A glutamate stands out among the hydrophobic side chains on the first helix of the RteC protein from Alistipes, offering a polar foothold on an otherwise greasy stretch. This protein, possibly just one domain of it, was the target for an 87-residue helical minibinder.

Target sequence: MQTDLLIALLDIEIEMCVFMFNNNLPVMQAADEILPVFHWTEQKSDLVELVRGVFEKGSVDRGKAQLKELMRGIGILFRVDLSNHANIFLSIRNRKGERAEYLKQIYDSLTDKMDEMDK

Starting binder: NPDPIARIILIIFIIMKQNATNANEAYNVLVLMRNELYRAIASGEHSDEVLAMFIKGYKEAFDHYKEFYNREKREEEEEEDDDDDDN

Modelled complex:
């Protein structure tokens, strides 16, 4: 990494430390305390269907979660931009046949695994 | 080549930053951006061009967090002053 990039990064870290100190804020986590990194490898619409199903069930924040915030948080976790989730959900609603086909696939995959383990 | 994937990640963080509505959300984006920058540095897999983009994104996330923090701090001080005026 070039010296000018290192200087720029150091300047940010110094400014961050000064800001946190002046405002009595907690020290930021060390870089080596990294949250797990995941990548969504199926279609974006599959992820939207999953998250929307969880939202409609009311399983987040005692049913008080806002859909926009939930979609954003899940997008961070899986590294997928879900800002257009409403348009994607419209496409899901307009499917011919099974509209929640990915959720059915998840159900089948999970129950098949449990049945296999019971043998 | 990891560079195209890194550029997608940066776009996601920019969108997350733009969608933040309070200091706590902006702080969460800042932490994730910082962690991803240091992961990218440690991996050694990315060009200096990509690392410069991560550093710029990190600076922007920090500036954005400061803006929310300072705004909310000011609003809290104003509310406390209003509570003290009743006699």
């Amino acid at each position: 990494m070039q010296t000018d990039l290192l200087i720029a990064l150091l300047d940010i870290e110094i400014e961050m430390c000064v800001f946190m100190f002046n405002n009595n804020l907690p020290v930021m986590q060390a870089a080596d305390e990294i949250l797990p990194v995941f990548h969504w490898t199926e279609q974006k619409s599959d992820l939207v269907e999953l998250v929307r199903g969880v939202f409609e069930k009311g399983s987040v924040d005692r049913g008080k979660a806002q859909l926009k915030e939930l979609m954003r948080g899940i997008g961070i976790l899986f590294r997928v931009d879900l800002s257009n989730h409403a348009n994607i959900f419209l496409s899901i609603r307009n499917r011919k046949g099974e509209r929640a086909e990915y959720l059915k696939q998840i159900y089948d995959s999970l129950t098949d695994k449990m049945d296999e383990m019971d043998k | 080549n990891p560079d195209p994937i890194a550029r997608i990640i940066l776009i996601i963080f920019i969108i997350m930053k733009q969608n933040a509505t309070n200091a706590n959300e902006a702080y969460n984006v800042l932490v994730l951006m910082r962690n991803e920058l240091y992961r990218a540095i440690a991996s050694g897999e990315h060009s200096d061009e990509v690392l410069a983009m991560f550093i710029k994104g990190y600076k922007e996330a920090f500036d954005h967090y400061k803006e929310f923090y300072n705004r909310e701090k000011r609003e809290e001080e104003e509310e406390e002053d209003d509570d003290d005026d009743d006699n």

All structures and binding outcomes here were computed, with no experimental measurements behind them.

In the starting model, that glutamate, Glu13, formed a salt bridge with the binder's Arg34 and accepted hydrogen bonds from its Tyr38 and Tyr58. The binder's third helix ran along the target's Leu5, Ile12, Met16 and Phe19, while its second helix met the loop around Met28 and Ile34. Each mutant was compared with its parent, the best design up to that point.

For the L32F+F62A mutant, predicted binding was stronger than the starting design's. On the binder's third helix, Phe62 had covered the target's Glu15, Met16 and Phe19, whereas alanine reached only Met16. On the second helix, Leu32 had grazed the target's Leu35, and phenylalanine found no steady partner. These contacts did not explain the gain, although a slight resettling may have helped, since the binder's Tyr27 now met the target's Met20. Both substitutions were carried forward.

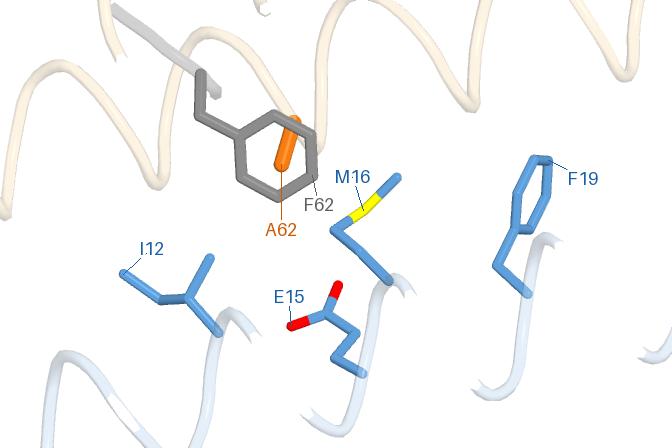
F62A beside the target's Ile12, Glu15, Met16 and Phe19, with the old side chain gray, the new one orange and target residues blue. Throughout, dashed lines are the polar contacts of just the one model drawn; the discussion ignores those that don't recur across predictions.

With R39Y+Y58P, computed binding came out far weaker than the parent's. The binder's Arg39, on the second helix, had touched the target's Ile34 and hydrogen-bonded to the backbone of Leu35; tyrosine made no lasting contact. Proline at binder position 58 kept the target's Ile12 but gave up Leu9 and the hydrogen bond to Glu13. Lacking an amide hydrogen, it may also have strained the third helix.

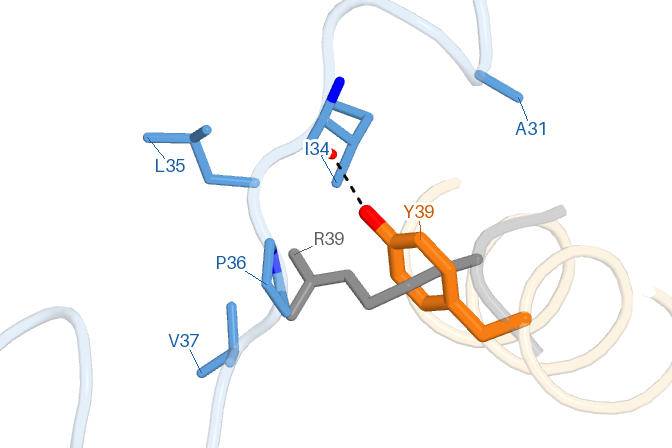
R39Y with the target's Ala31, Ile34, Leu35, Pro36 and Val37.

The I8L+K66R form was predicted to grip the target about as tightly as the parent, which stayed in place. On the binder's third helix, arginine reproduced Lys66's salt bridge to the target's Glu15 and its contacts with Met16 and Phe19, as suits another long, positive side chain. On the first helix, leucine only brushed the target's Ile76, against which Ile8 had rested.

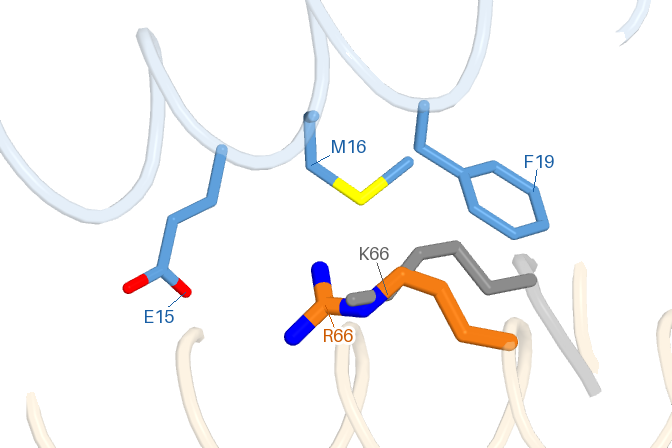
K66R with the target's Glu15, Met16 and Phe19.

The calculation for R34F+A62Y gave much weaker binding. Phenylalanine at binder position 34 lay against the target's Met28, Gln29 and Ala30, but could not replace arginine's salt bridge to Glu13. Tyrosine at binder position 62 restored aromatic contact with the target's Glu15 and Phe19. The added surface did not rescue the pair, perhaps because Glu13 had lost its countercharge.

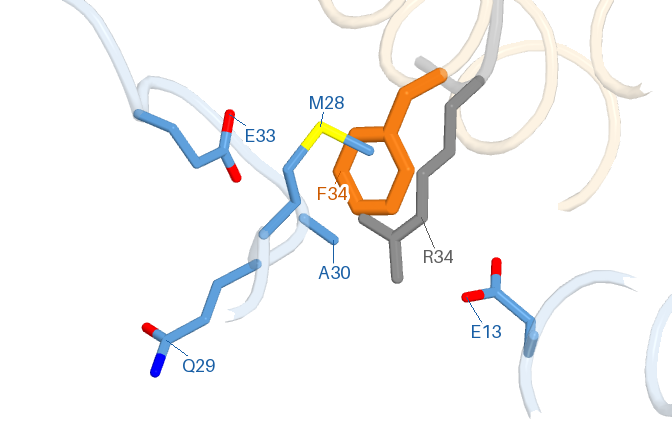
R34F with the target's Glu13, Met28, Gln29, Ala30 and Glu33.

According to the model, Y38H+K59F likely diminished binding by a wide margin. Histidine kept the hydrogen bond from the binder's second helix to the target's Glu13, but lost Tyr38's close fit against Leu9 and Glu13. On the third helix, phenylalanine still touched the target's Ile12 but forfeited Lys59's salt bridge to Glu15. Each old side chain had combined packing with a polar interaction, and each replacement did only half the job.

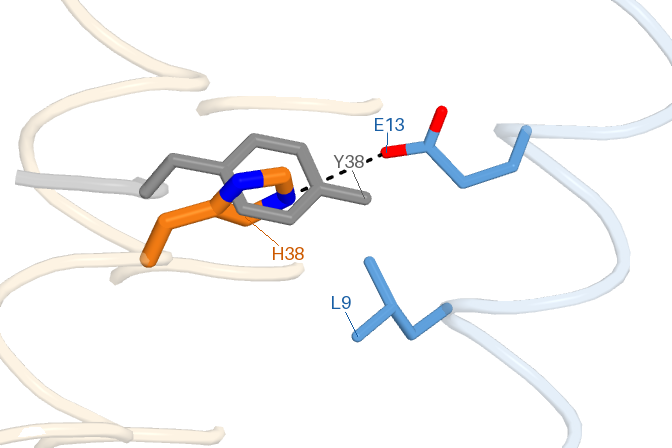
Y38H with the target's Leu9 and Glu13.

The I12Y+A42Y mutant was predicted to bind better and became the parent. On the binder's first helix, Ile12 had scarcely reached the target's Ile76, while the longer tyrosine lay against both Ile76 and Arg72. On the second helix, Ala42 had no steady partner, and tyrosine hydrogen-bonded to the backbone of the target's Ala31. Either ring could have helped by spanning a gap.

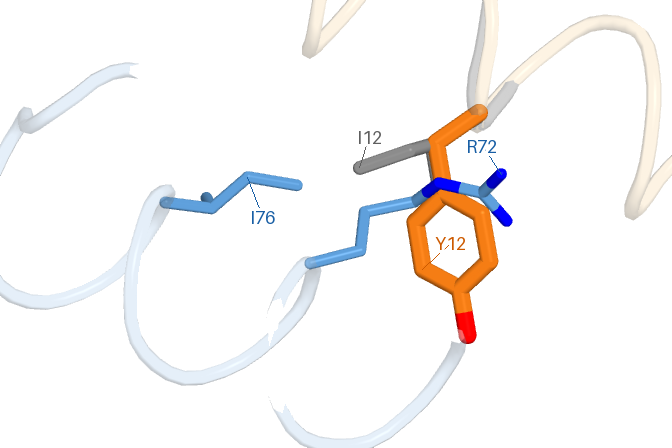
I12Y with the target's Arg72 and Ile76, the old binder laid onto the new pose.

For H46E+N70G, expected binding was weaker than the parent's. In the loop after the binder's second helix, glutamate turned His46's hydrogen bond with the target's Arg79 into a salt bridge. However, the neighboring Glu45 lost its own bridge to that arginine, so the charge pair merely moved. Glycine at binder position 70 removed a faint contact with the target's Phe19 and may have loosened the third helix.

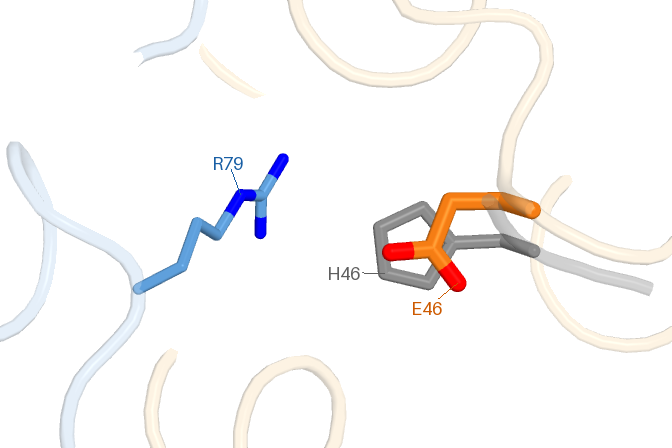
H46E with the target's Arg79.

With D63N+Y69I, modelled binding came out about equal to the parent's, and neither substitution was kept. Asparagine removed the negative charge that the binder's Asp63 had held near the target's Glu15. Farther along the third helix, isoleucine preserved Tyr69's contacts with the target's Phe19 and Leu25 but fell short of Asn23. Both changes may have been minor, or they may have cancelled.

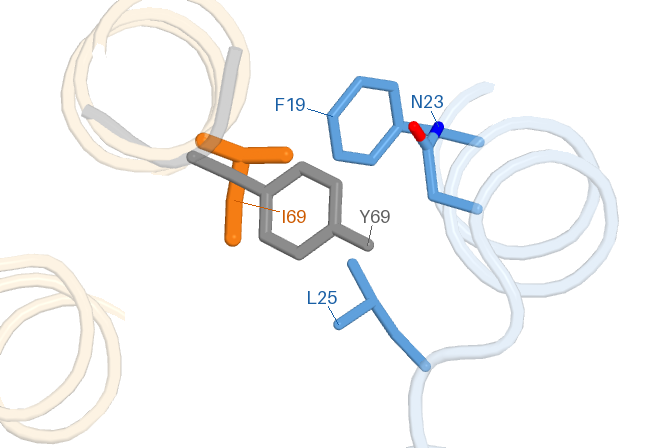
Y69I with the target's Phe19, Asn23 and Leu25.

The R39L+K66M form was predicted to hold the target less tightly. In this parent, the binder's Arg39 hydrogen-bonded to the backbone of the target's Pro36, Ile76 and Leu77, despite lying near the like-charged Arg79. Leucine's side chain could offer no such bonds and only skimmed Val37 and Arg79. Methionine at binder position 66 retained the packing against the target's Met16 and Phe19 but lost the salt bridge to Glu15.

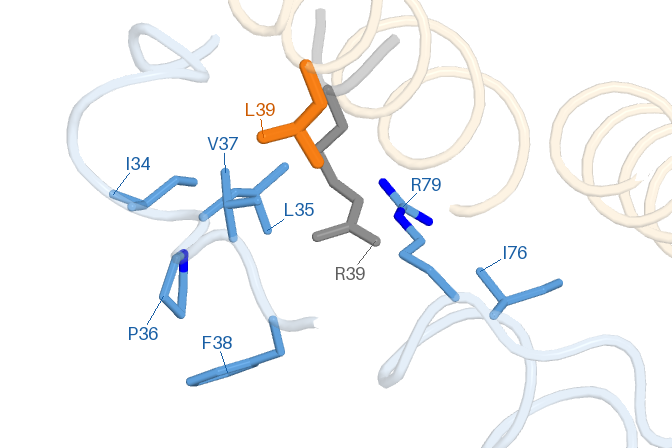
R39L with the target's Ile34, Leu35, Pro36, Val37, Phe38, Ile76 and Arg79.

Computed binding for H46E+Y58L was weaker. The binder's Glu46 again paired with the target's Arg79 at the expense of Glu45. Leucine at binder position 58 suits a helix far better than proline, yet it too reached only the target's Ile12. This suggested that tyrosine's length and hydroxyl mattered for engaging Leu9 and Glu13, though neither replacement was tested alone.

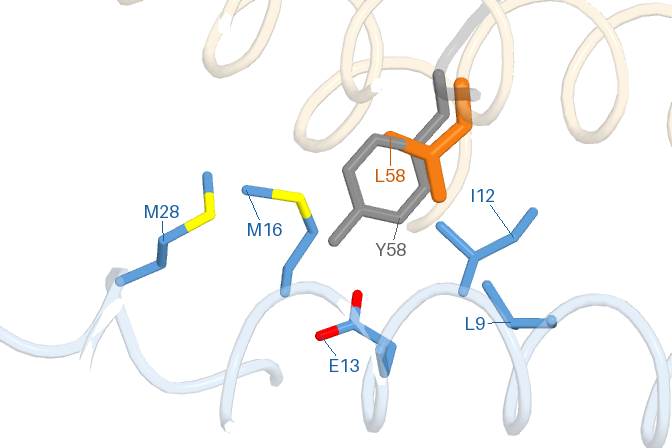
Y58L with the target's Leu9, Ile12, Glu13, Met16 and Met28.

From what the model said, I8A+Y65F likely had little effect on binding, so the parent stood. Alanine at binder position 8 still touched the target's Ile76, although it lost Asp81. On the third helix, phenylalanine kept Tyr65's contacts with the target's Met16 and Phe19 and added Met20. The hydroxyl seemed dispensable on this nonpolar patch.

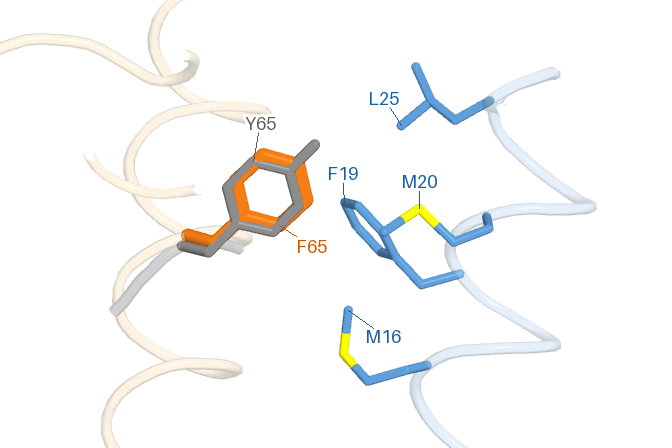
Y65F with the target's Met16, Phe19, Met20 and Leu25.

The V31H+R34K mutant was predicted to bind better and took over as the parent. Lysine at binder position 34 kept the salt bridge to the target's Glu13 and the contact with Met28, while giving up a hydrogen bond to the backbone of Gln29. Neither valine nor histidine at binder position 31 touched the target steadily. The benefit may have been indirect, since the binder's Asn35 now nestled against the target's Leu35 and hydrogen-bonded to its backbone. The binder's Tyr42, meanwhile, lost its bond to the target's Ala31.

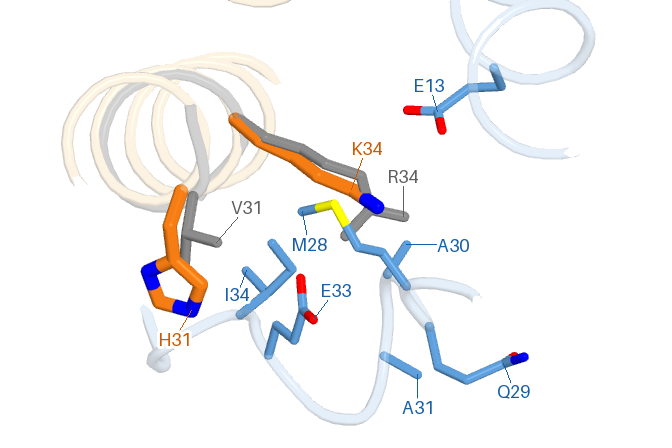
R34K and V31H with the target's Glu13, Met28, Gln29, Ala30, Ala31, Glu33 and Ile34.

For I5F+N70Y, expected binding was far weaker than the parent's. On the binder's first helix, Ile5 had rested on the target's Arg79 and Val80, and phenylalanine traded Val80 for Ile76. Tyrosine at binder position 70 lay against the target's Phe19 and hydrogen-bonded to Asn23. Yet the binder's Ile8 lost the target's Ile76, and its Asn35 let go of Leu35, so the added bulk may have shifted the binder off its seat.

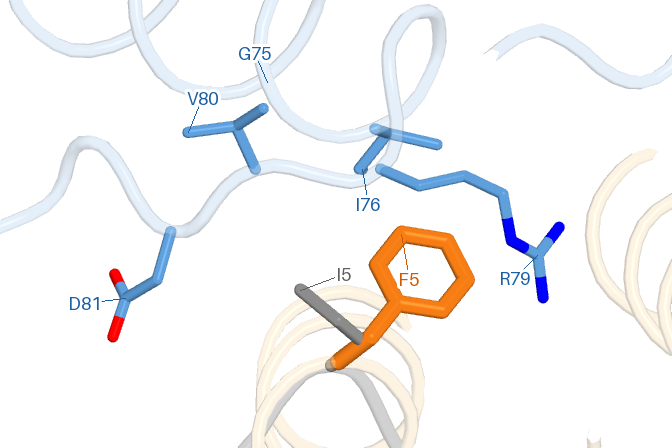
I5F with the target's Gly75, Ile76, Arg79, Val80 and Asp81.

With I8G+R39L, predicted binding came out far weaker. Leucine at binder position 39 touched the target's Ile34 and Val37, but once more arginine's backbone hydrogen bonds were gone. Glycine at binder position 8 left almost no contact with the target's Ile76. Because alanine had been tolerated there, any cost from glycine might have reflected its flexibility within a helix.

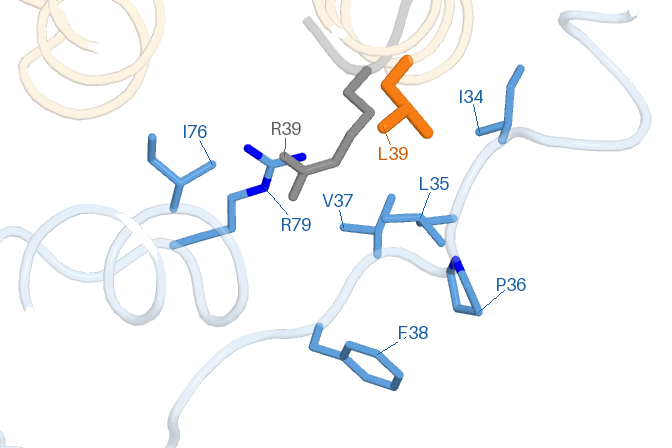
R39L with the target's Ile34, Leu35, Pro36, Val37, Phe38, Ile76 and Arg79.

The E45Q+Y69F form gripped the target much less tightly in the model. Phenylalanine at binder position 69 preserved the contacts with the target's Phe19, Asn23 and Leu25. In the binder's loop, glutamine kept Glu45's hydrogen bond to the target's His39 but lost the salt bridge to Arg79. That missing charge was the likelier cause, even though the binder's Glu36 picked up a bridge to the same arginine.

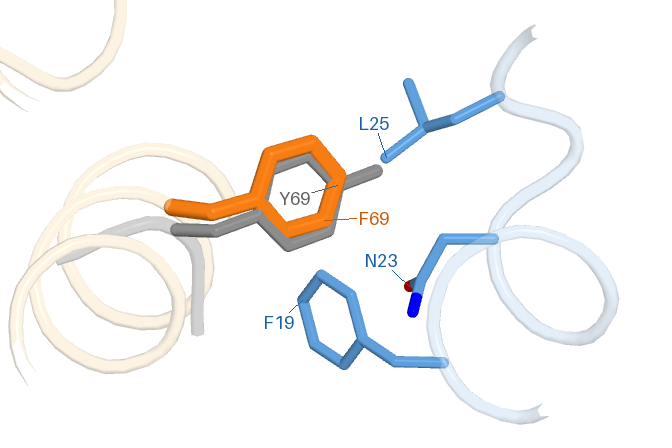
Y69F with the target's Phe19, Asn23 and Leu25.

The calculation for Y27F+E45K gave far weaker binding. On the binder's second helix, phenylalanine met the target's Met28 just as Tyr27 had. Lysine at binder position 45 still hydrogen-bonded to the target's His39, but its positive charge could not pair with Arg79. Together with the glutamine result, this pointed to a preference for an acid there.

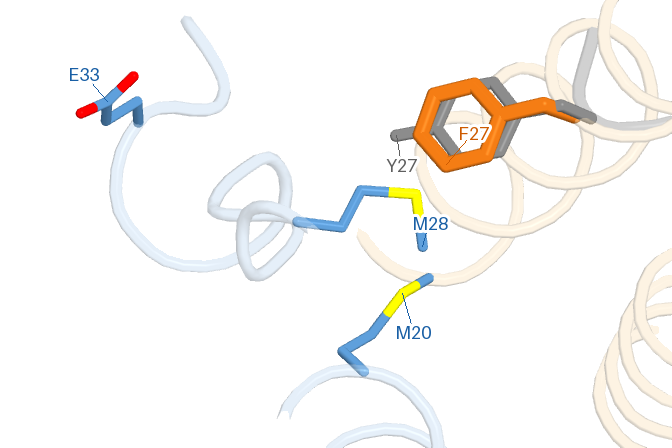
Y27F with the target's Met20, Met28 and Glu33.

According to the model, D48N+K66I likely left binding about the same, and it was not adopted. Early in the binder's third helix, asparagine touched the target's Gln2 and Leu5, but lost Asp48's contact with Met1 and its hydrogen bond to the backbone of Gln2. Isoleucine at binder position 66 kept the target's Met16 and Phe19 without bridging to Glu15. That bridge thus appeared expendable, making R39L the likelier source of the decline in R39L+K66M.

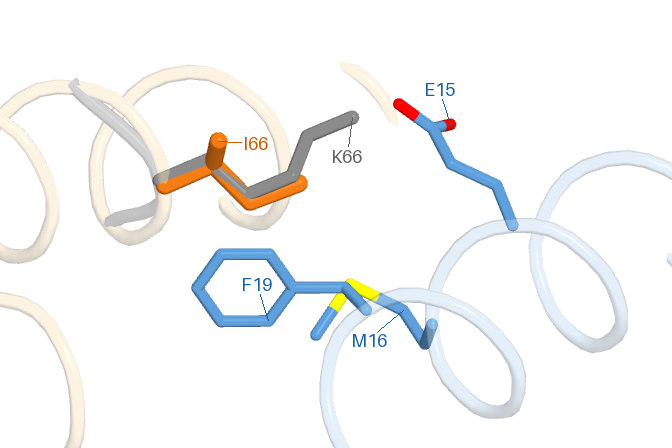
K66I with the target's Glu15, Met16 and Phe19.

The best design overall was the V31H+R34K mutant, which also carried L32F+F62A and I12Y+A42Y. It was predicted to bind far better than the starting design, with a confidently modelled interface.

Final binder: NPDPIARIILIYFIIMKQNATNANEAYNVLHFMKNELYRAIYSGEHSDEVLAMFIKGYKEAADHYKEFYNREKREEEEEEDDDDDDN

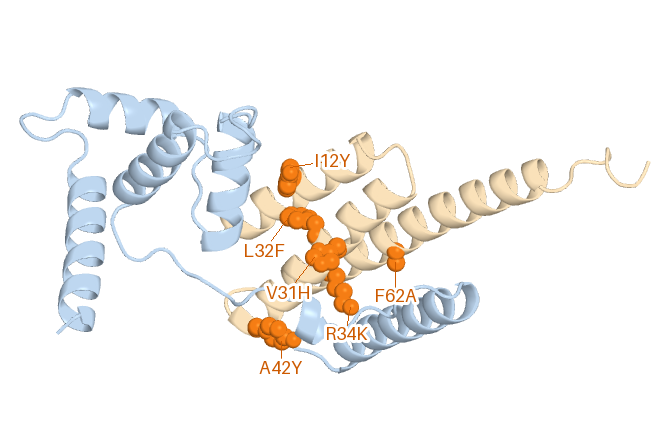
The final complex, with the target pale blue, the binder pale orange and side chains that differ from the start as orange spheres.

Because substitutions came in pairs, the lessons for single positions remain inferences. Around the target's Glu13, the predictions favored a positive side chain at binder position 34 and tyrosines at 38 and 58, which supplied both hydrogen bonds and nonpolar cover. They favored Lys59 beside the target's Glu15, Arg39 bonding to the target's backbone, and Glu45 with His46 facing its Arg79. A tyrosine at binder position 12, lying over the target's Arg72 and Ile76, also belonged to a favored pair.

Along the target's Met16 and Phe19, the predictions accepted a small residue at binder position 62 and varied side chains with nonpolar surface at 65, 66 and 69. They disfavored designs that put proline or glycine into the helices, added a second acid at 46, placed aromatic rings at both 5 and 70, or gave up the polar anchors at 34, 39, 45 and 58.